Student: The target is a WG repeat-containing protein from Acinetobacter: MKRTEIFNNFQCPFINGIFLHNGEIFVLDYRNKDNATVDIVRKLNFFDDKVKKADLIDFDYMGQISYADYQIRYGEGSFGGDGVVGLFLKNELVWFLFLENSNPFCKAIIKDHIVFVQSTNGVIFSIPIDNPQLLQVVKNPDFL

The starting binder is a nanobody, numbered sequentially rather than by an antibody scheme: EVQLVESGGGLVQAGGSLRLSCVASGIIVEDSRLAWYRQPPGNERDWVATIIGDSTRYADSVKGRFTVSRDNAKNTLYLQMNSLEPEDTATYYCWDLDLRIWGQGTLVTVSS

Here is the predicted structure of the unmutated complex.
Amino acid sequence: MKRTEIFNNFQCPFINGIFLHNGEIFVLDYRNKDNATVDIVRKLNFFDDKVKKADLIDFDYMGQISYADYQIRYGEGSFGGDGVVGLFLKNELVWFLFLENSNPFCKAIIKDHIVFVQSTNGVIFSIPIDNPQLLQVVKNPDFL
Amino acid sequence: EVQLVESGGGLVQAGGSLRLSCVASGIIVEDSRLAWYRQPPGNERDWVATIIGDSTRYADSVKGRFTVSRDNAKNTLYLQMNSLEPEDTATYYCWDLDLRIWGQGTLVTVSS
Repeated sequence: MKRTEIFNNFQCPFINGIFLHNGEIFVLDYRNKDNATVDIVRKLNFFDDKVKKADLIDFDYMGQISYADYQIRYGEGSFGGDGVVGLFLKNELVWFLFLENSNPFCKAIIKDHIVFVQSTNGVIFSIPIDNPQLLQVVKNPDFL
Repeated sequence: EVQLVESGGGLVQAGGSLRLSCVASGIIVEDSRLAWYRQPPGNERDWVATIIGDSTRYADSVKGRFTVSRDNAKNTLYLQMNSLEPEDTATYYCWDLDLRIWGQGTLVTVSS
């Protein structure tokens, strides 16, 4: 199973996480009760049996924005409760975020080399382009 | 041609239960990807639950308290809401994930 074929077919492993080009996966725990938080809980590699045996989930990109040679494409998972973001450099996927229970991502901007995505329920995430594993829930959304 | 009509909302005390209905016309509920969303007063719409075939998924805030189901003979989607909390106060909407259409909504008010 080739990694690029899965994502090019608008599917990803049903793992809440960030999928890097190098095969690393940062598994996330996102909670949205009272105060939204997102934390890394472990790392996997794309070649791990857990990843290879994971169900695939379909997703759709619903919008995109450009930033120099980057494209940021954002959207939703097939059950309507999840958000997705793909960062592309010259049309090649650099990293992909699948965030279970985030609600669909419906808006994005870039400021200071950081992607800010907003879900339909109003939560905003900051995602550094070069280190997406440092993503955070934005507490002060002045720029949106 | 396609319509989704929600009903069953009302005023209920915390700890209580309600069952919401979404009657569909112009689509077959059994074959559809259908979801419940809710819009708390002054806030955006938030995902609650989805049913696709025999698979169901729930937002963390309602897991164990809410159940999505359908009655194919009545072409109706249901949301059973138990152990209601004031934070569940919202207008609840039925949503077709493929056609991207909403119903008119039904208001649920949970008093403390």

How does it sit?

Tutor: All structures and binding effects here are computed predictions, not measurements. The nanobody gathers around the target loop holding F79, which meets binder T50, I52, S55 and R57 from CDR2 and L97 from CDR3. Binder R33, Y37 and T50 hydrogen-bond to that loop's backbone, and W47 lies against target G80 and G81. Binder R57 forms salt bridges with target D82 and E100, and binder R100 with target E76. Framework residues E44, D46, W47 and D60 reach the target's asparagines N101, N103 and N121.

Student: Take S55L, R57L and R100K. S55 touches target F79, R57 touches F14 and F79 besides its salt bridges, and R100 pairs with E76. Is binding preserved in this mutant?

Tutor: No, it is predicted to be greatly reduced, with no reliable placement on the target. Leucine cannot replace R57's charge pairing, a plausible cause, though the three substitutions cannot be separated.

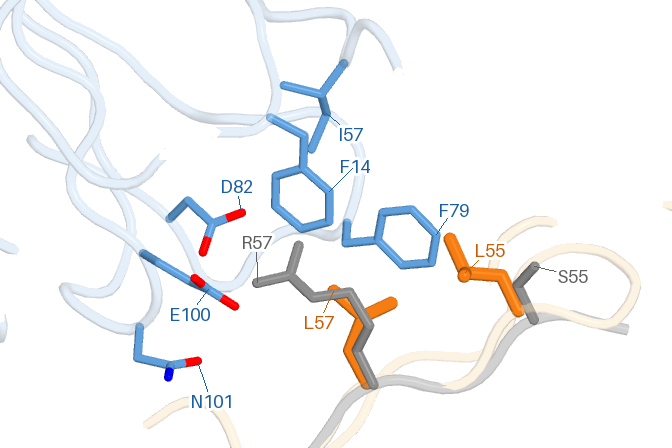
R57L and S55L, overlaid on the earlier pose near target F14, F79, D82 and E100, with old side chains gray, new ones orange and target residues blue. Each close-up shows one of several predicted models, with close polar atoms joined by dashes; the text counts only contacts that most of the models share.

Student: L99, in CDR3, has no lasting contact with the target. How does L99R alter recognition?

Tutor: Predicted recognition worsens sharply, and the binding position becomes uncertain. The contacts don't explain why.

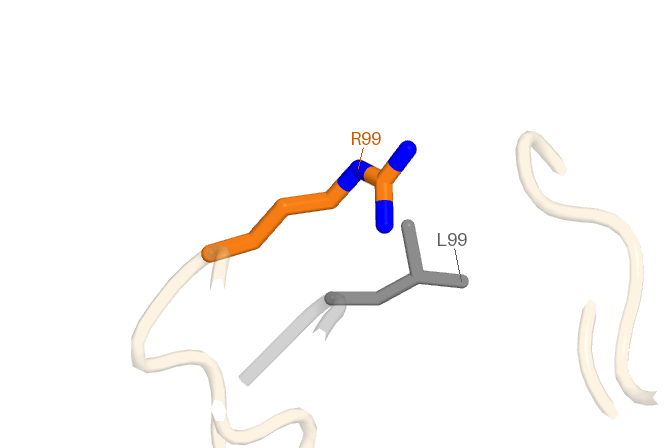
L99R, with no target residue near enough to draw.

Student: Consider R57K, Y58H and R100K. The arginines pair with target acids, while Y58 only grazes target N101. Is this mutant likely to gain or lose affinity?

Tutor: It is expected to lose a great deal, and no dependable pose emerges. Lysine keeps the charge but is shorter and lacks arginine's flat, hydrogen-bonding guanidinium group. That may matter at either position, and Y58H could contribute too.

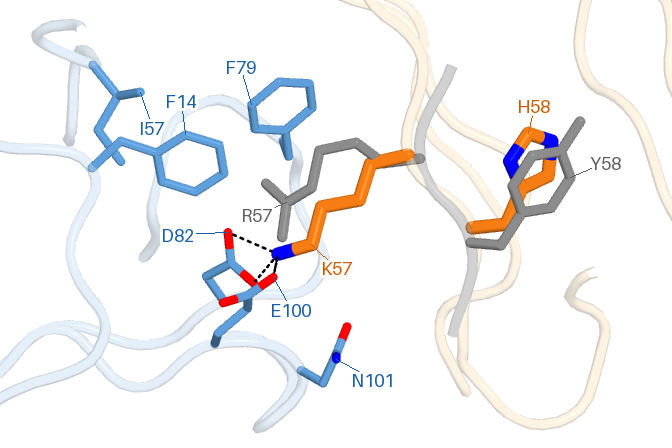
R57K and Y58H near target F14, F79, D82, E100 and N101.

Student: A59, in CDR2, just brushes target N101. How would binding shift with A59G?

Tutor: It is predicted to strengthen greatly, so this becomes the incumbent, the design to beat. Glycine still only brushes N101, and binder D46 loses its hydrogen bond to target N121, so contacts don't account for the gain. Perhaps a freer backbone lets the neighbouring residues settle better.

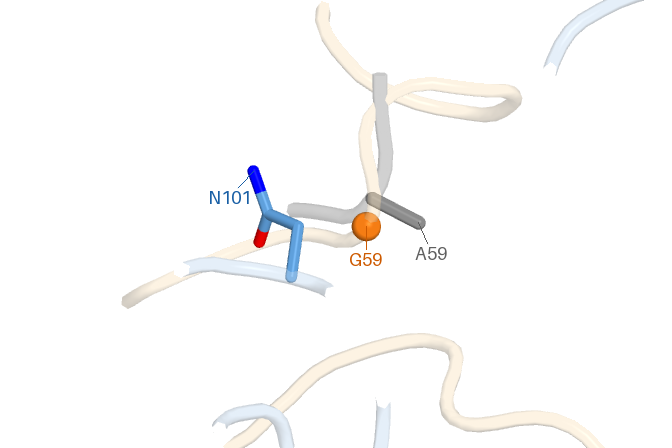
A59G beside target N101.

Student: Now E30R, G59A and L99I. E30 and L99 make no steady contact, and G59 skims target N101. Is binding preserved?

Tutor: No, predicted binding falls steeply and the pose becomes unreliable. G59A undoes the previous gain, making it a suspect, but its share is not isolated.

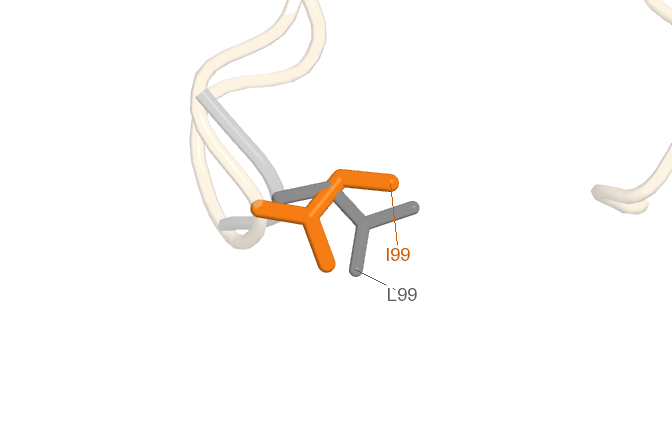
L99I, overlaid on the earlier pose, with no target residue in drawing range.

Student: R33 hydrogen-bonds to the backbone of target S78, R57 pairs with D82 and E100, and L97 rests on F79. How do R33I, R57K and L97I together alter recognition?

Tutor: It worsens greatly in the prediction, leaving no trustworthy pose. Isoleucine's side chain cannot donate R33's hydrogen bond, and the other substitutions both disturb the surroundings of F79. Any could be responsible.

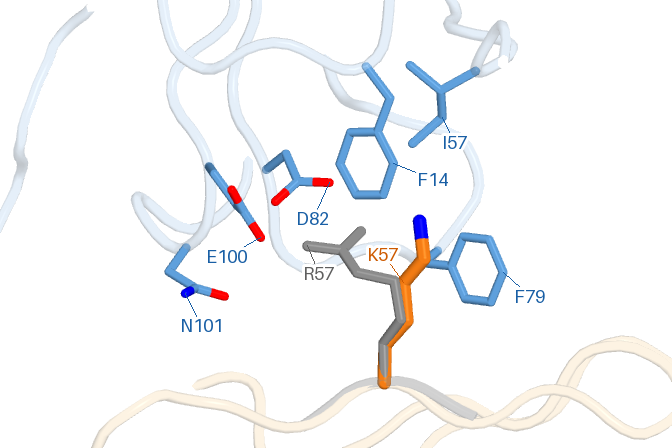
R57K, overlaid on the earlier pose, near target F14, F79, D82 and E100.

Student: D31, in CDR1, makes no persistent target contact. Is D31L likely to gain or lose affinity?

Tutor: It is predicted to lose heavily, with no clear docking position. No direct contact explains this, though the aspartate might help shape CDR1.

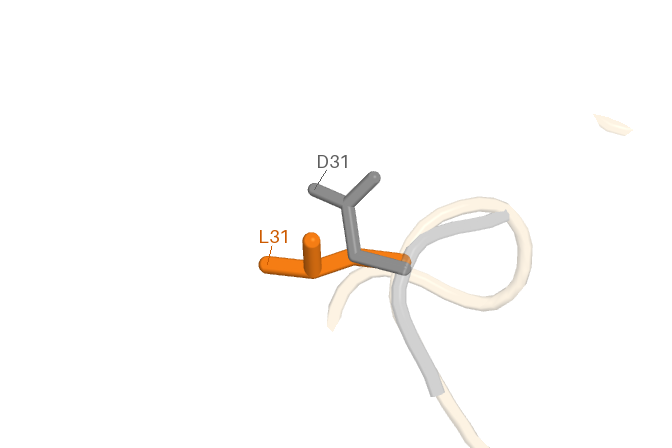
D31L, overlaid on the earlier pose, with no target residue close enough to show.

Student: How would binding shift with R33S, I52K and R57Y? R33 bonds to target S78, I52 leans on F79, and R57 bridges to D82 and E100.

Tutor: It would likely weaken greatly, and the mutant cannot be placed with confidence. Serine probably falls short of S78, and tyrosine cannot form salt bridges, but no single substitution can be blamed.

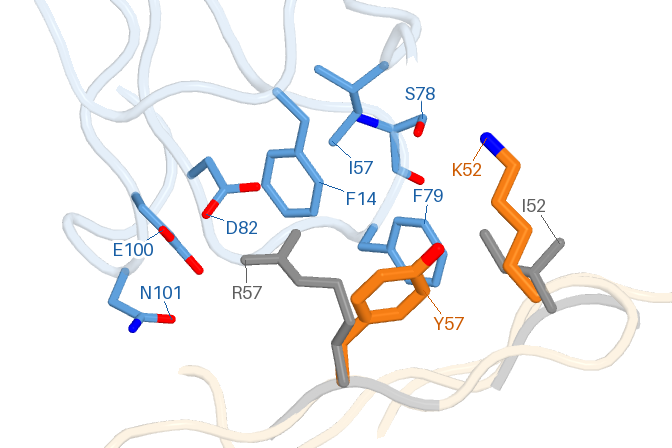
R57Y and I52K, overlaid on the earlier pose, near target F14, S78, F79, D82 and E100.

Student: L97 sits against target F79. Is binding preserved with L97I alone?

Tutor: No, it is predicted to drop sharply, and the pose is no longer dependable. Isoleucine is similarly hydrophobic but branches next to the backbone, so shape probably matters here, either against F79 or within CDR3.

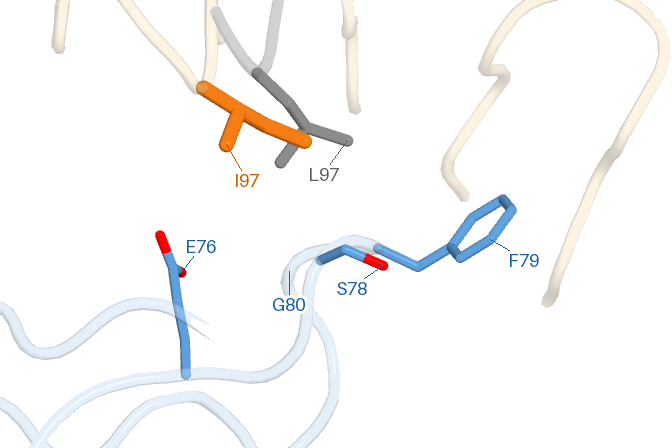
L97I near target E76, S78, F79 and G80.

Student: R57 lies against target F14 and F79 and pairs with D82 and E100. How does R57I alone alter recognition?

Tutor: Predicted recognition is far worse, with no convincing pose. This isolates position 57. Arginine seems to suit it by laying a long side chain along the aromatic rings while delivering charge to the acids. That fits the mutants carrying leucine, lysine or tyrosine here, although they have other substitutions too.

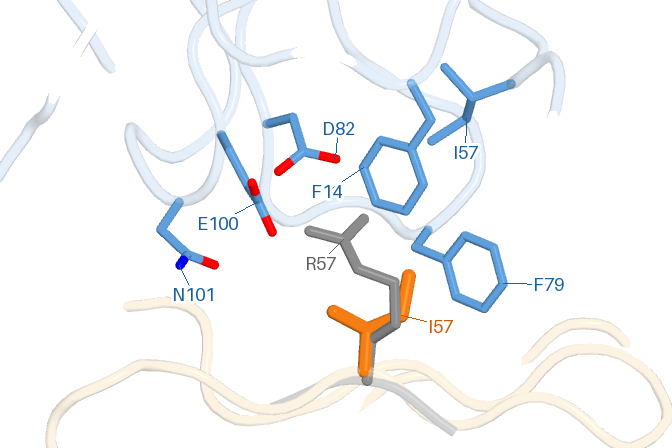
R57I, overlaid on the earlier pose, near target F14, F79, D82 and E100.

Student: L34, in CDR1, has no sustained contact with the target. Is L34I likely to gain or lose affinity?

Tutor: It is expected to gain, and joins A59G in the incumbent. I34 also stays clear of the target, but binder L97 now touches target G80 as well. Altered packing inside the nanobody may be nudging CDR3.

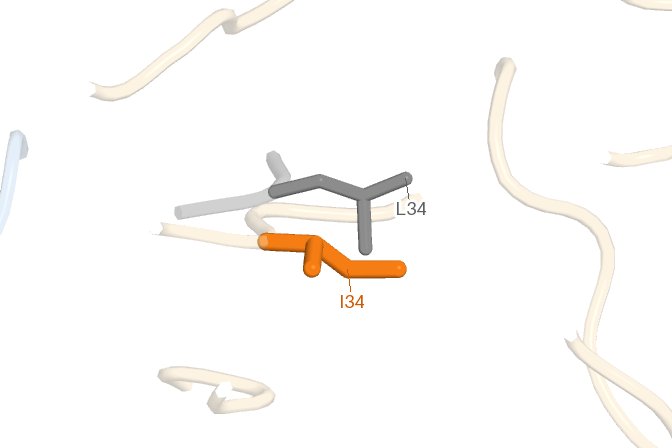
L34I, with no target residue near enough to appear.

Student: How would binding shift with I52L, T56Q and L97P? I52 touches target F79, T56 makes no steady contact, and L97 touches F79 and G80.

Tutor: It would probably weaken a great deal, and the placement becomes uncertain. Proline restricts the backbone and removes leucine's reach. Given L97I, it is the natural suspect, though the others are untested alone.

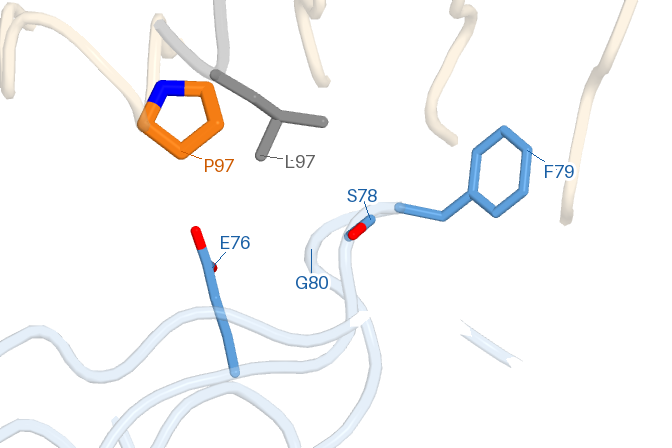
L97P near target E76, S78, F79 and G80.

Student: Take I52R, S55I and L99N. I52 and S55 both meet target F79, while L99 has no regular partner. Is binding preserved?

Tutor: No, the prediction is that it is reduced. R52 gains a salt bridge with target D58 and a hydrogen bond to S78, both R52 and I55 touch F79, and N99 stays unengaged. However, binder D60 no longer rests against target N101, nor L97 against G80. The new polar contacts may not repay those losses and the cost of shedding water.

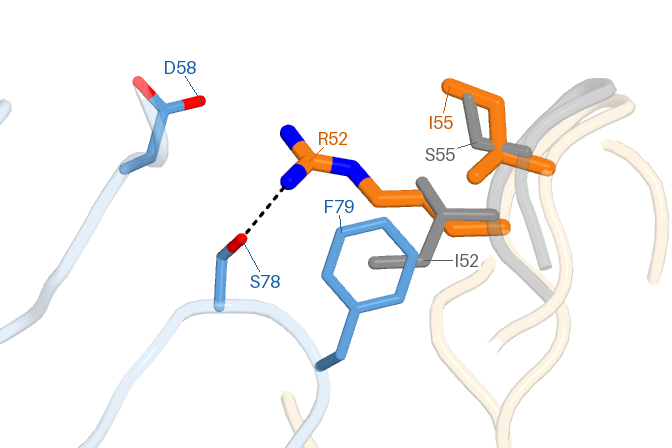
I52R and S55I near target D58, S78 and F79.

Student: What about S32A, I52R and L99N? Of the old residues, only I52 steadily touches the target, at F79. How does recognition change?

Tutor: It is predicted to worsen greatly. R52 again reaches target D58, S78 and F79, while A32 and N99 make no lasting contact. Binder D60 again loses its packing against N101. Both mutants share I52R and L99N, so neither is isolated, but an added salt bridge evidently guarantees nothing.

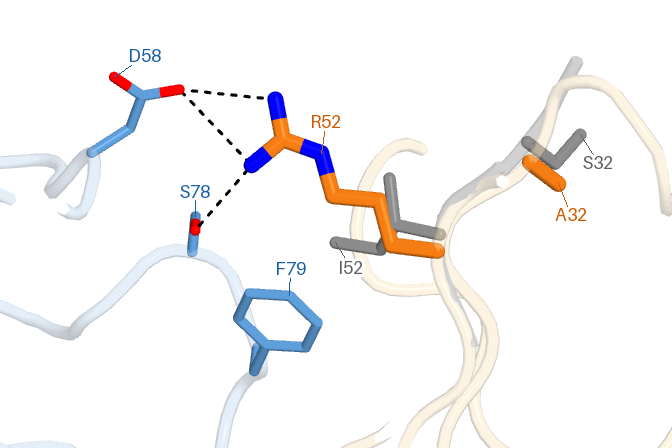
I52R and S32A with target D58, S78 and F79.

Student: Consider E30R, S55K and L99R. S55 touches target F79, and the others have no steady contact. Is this mutant likely to gain or lose affinity?

Tutor: It is predicted to gain, and becomes the incumbent. K55 keeps the contact with F79, neither new arginine engages the target, and binder L97 loses touch with F79 and G80. Extra positive charge might suit the acidic surface, but L99R alone on the starting design fares far worse. The effect seems to depend on context, and no one substitution earns the credit.

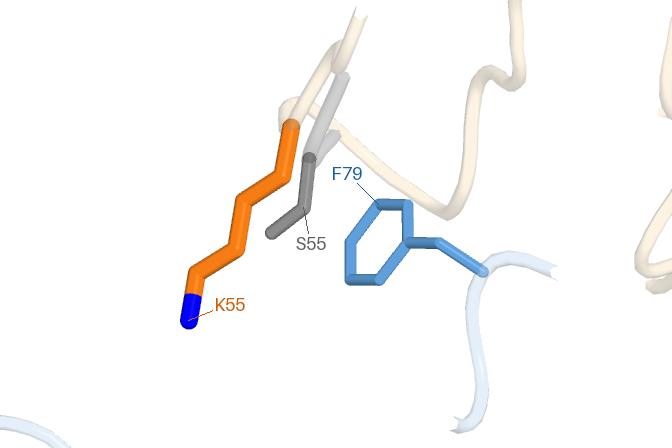
S55K beside target F79.

Student: Which design is best overall?

Tutor: That one, carrying E30R, L34I, S55K, A59G and L99R: EVQLVESGGGLVQAGGSLRLSCVASGIIVRDSRIAWYRQPPGNERDWVATIIGDKTRYGDSVKGRFTVSRDNAKNTLYLQMNSLEPEDTATYYCWDLDRRIWGQGTLVTVSS

Its predicted binding is far better than the starting design's, and its modelled interface is confident. Most original contacts remain, and binder R33 also forms a salt bridge with target D60.

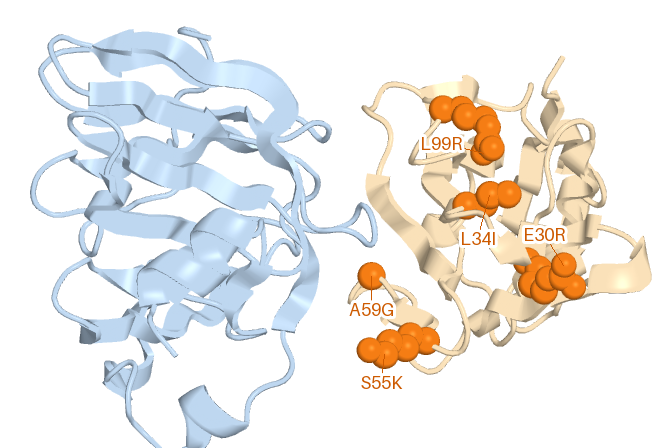
The whole final complex, with the target pale blue, the binder pale orange and side chains that differ from the start as orange spheres.

Student: So what does this target want from a binder?

Tutor: The predictions favor a binder that surrounds target F79 and pairs with the acids nearby. The clearest preference is arginine at binder 57, against target F14, F79, D82 and E100. The best design also keeps T50 and I52 on F79, with lysine accepted at 55. It retains R33 for target S78 and D60, and R100 for E76, though those arginines are never changed alone. Framework Y37 and W47 hold the target's G80 and G81 stretch, while E44, D46 and D60 meet its asparagines, and alternatives there are untested.

Glycine at binder 59 and isoleucine at 34 are favored, probably for indirect effects on shape. Leucine is preferred to isoleucine at 97, even though its contacts fade in the best design. The predictions argue against replacing R57, putting leucine at 31, adopting L99R in isolation, or assuming that a conservative substitution or an extra salt bridge is safe.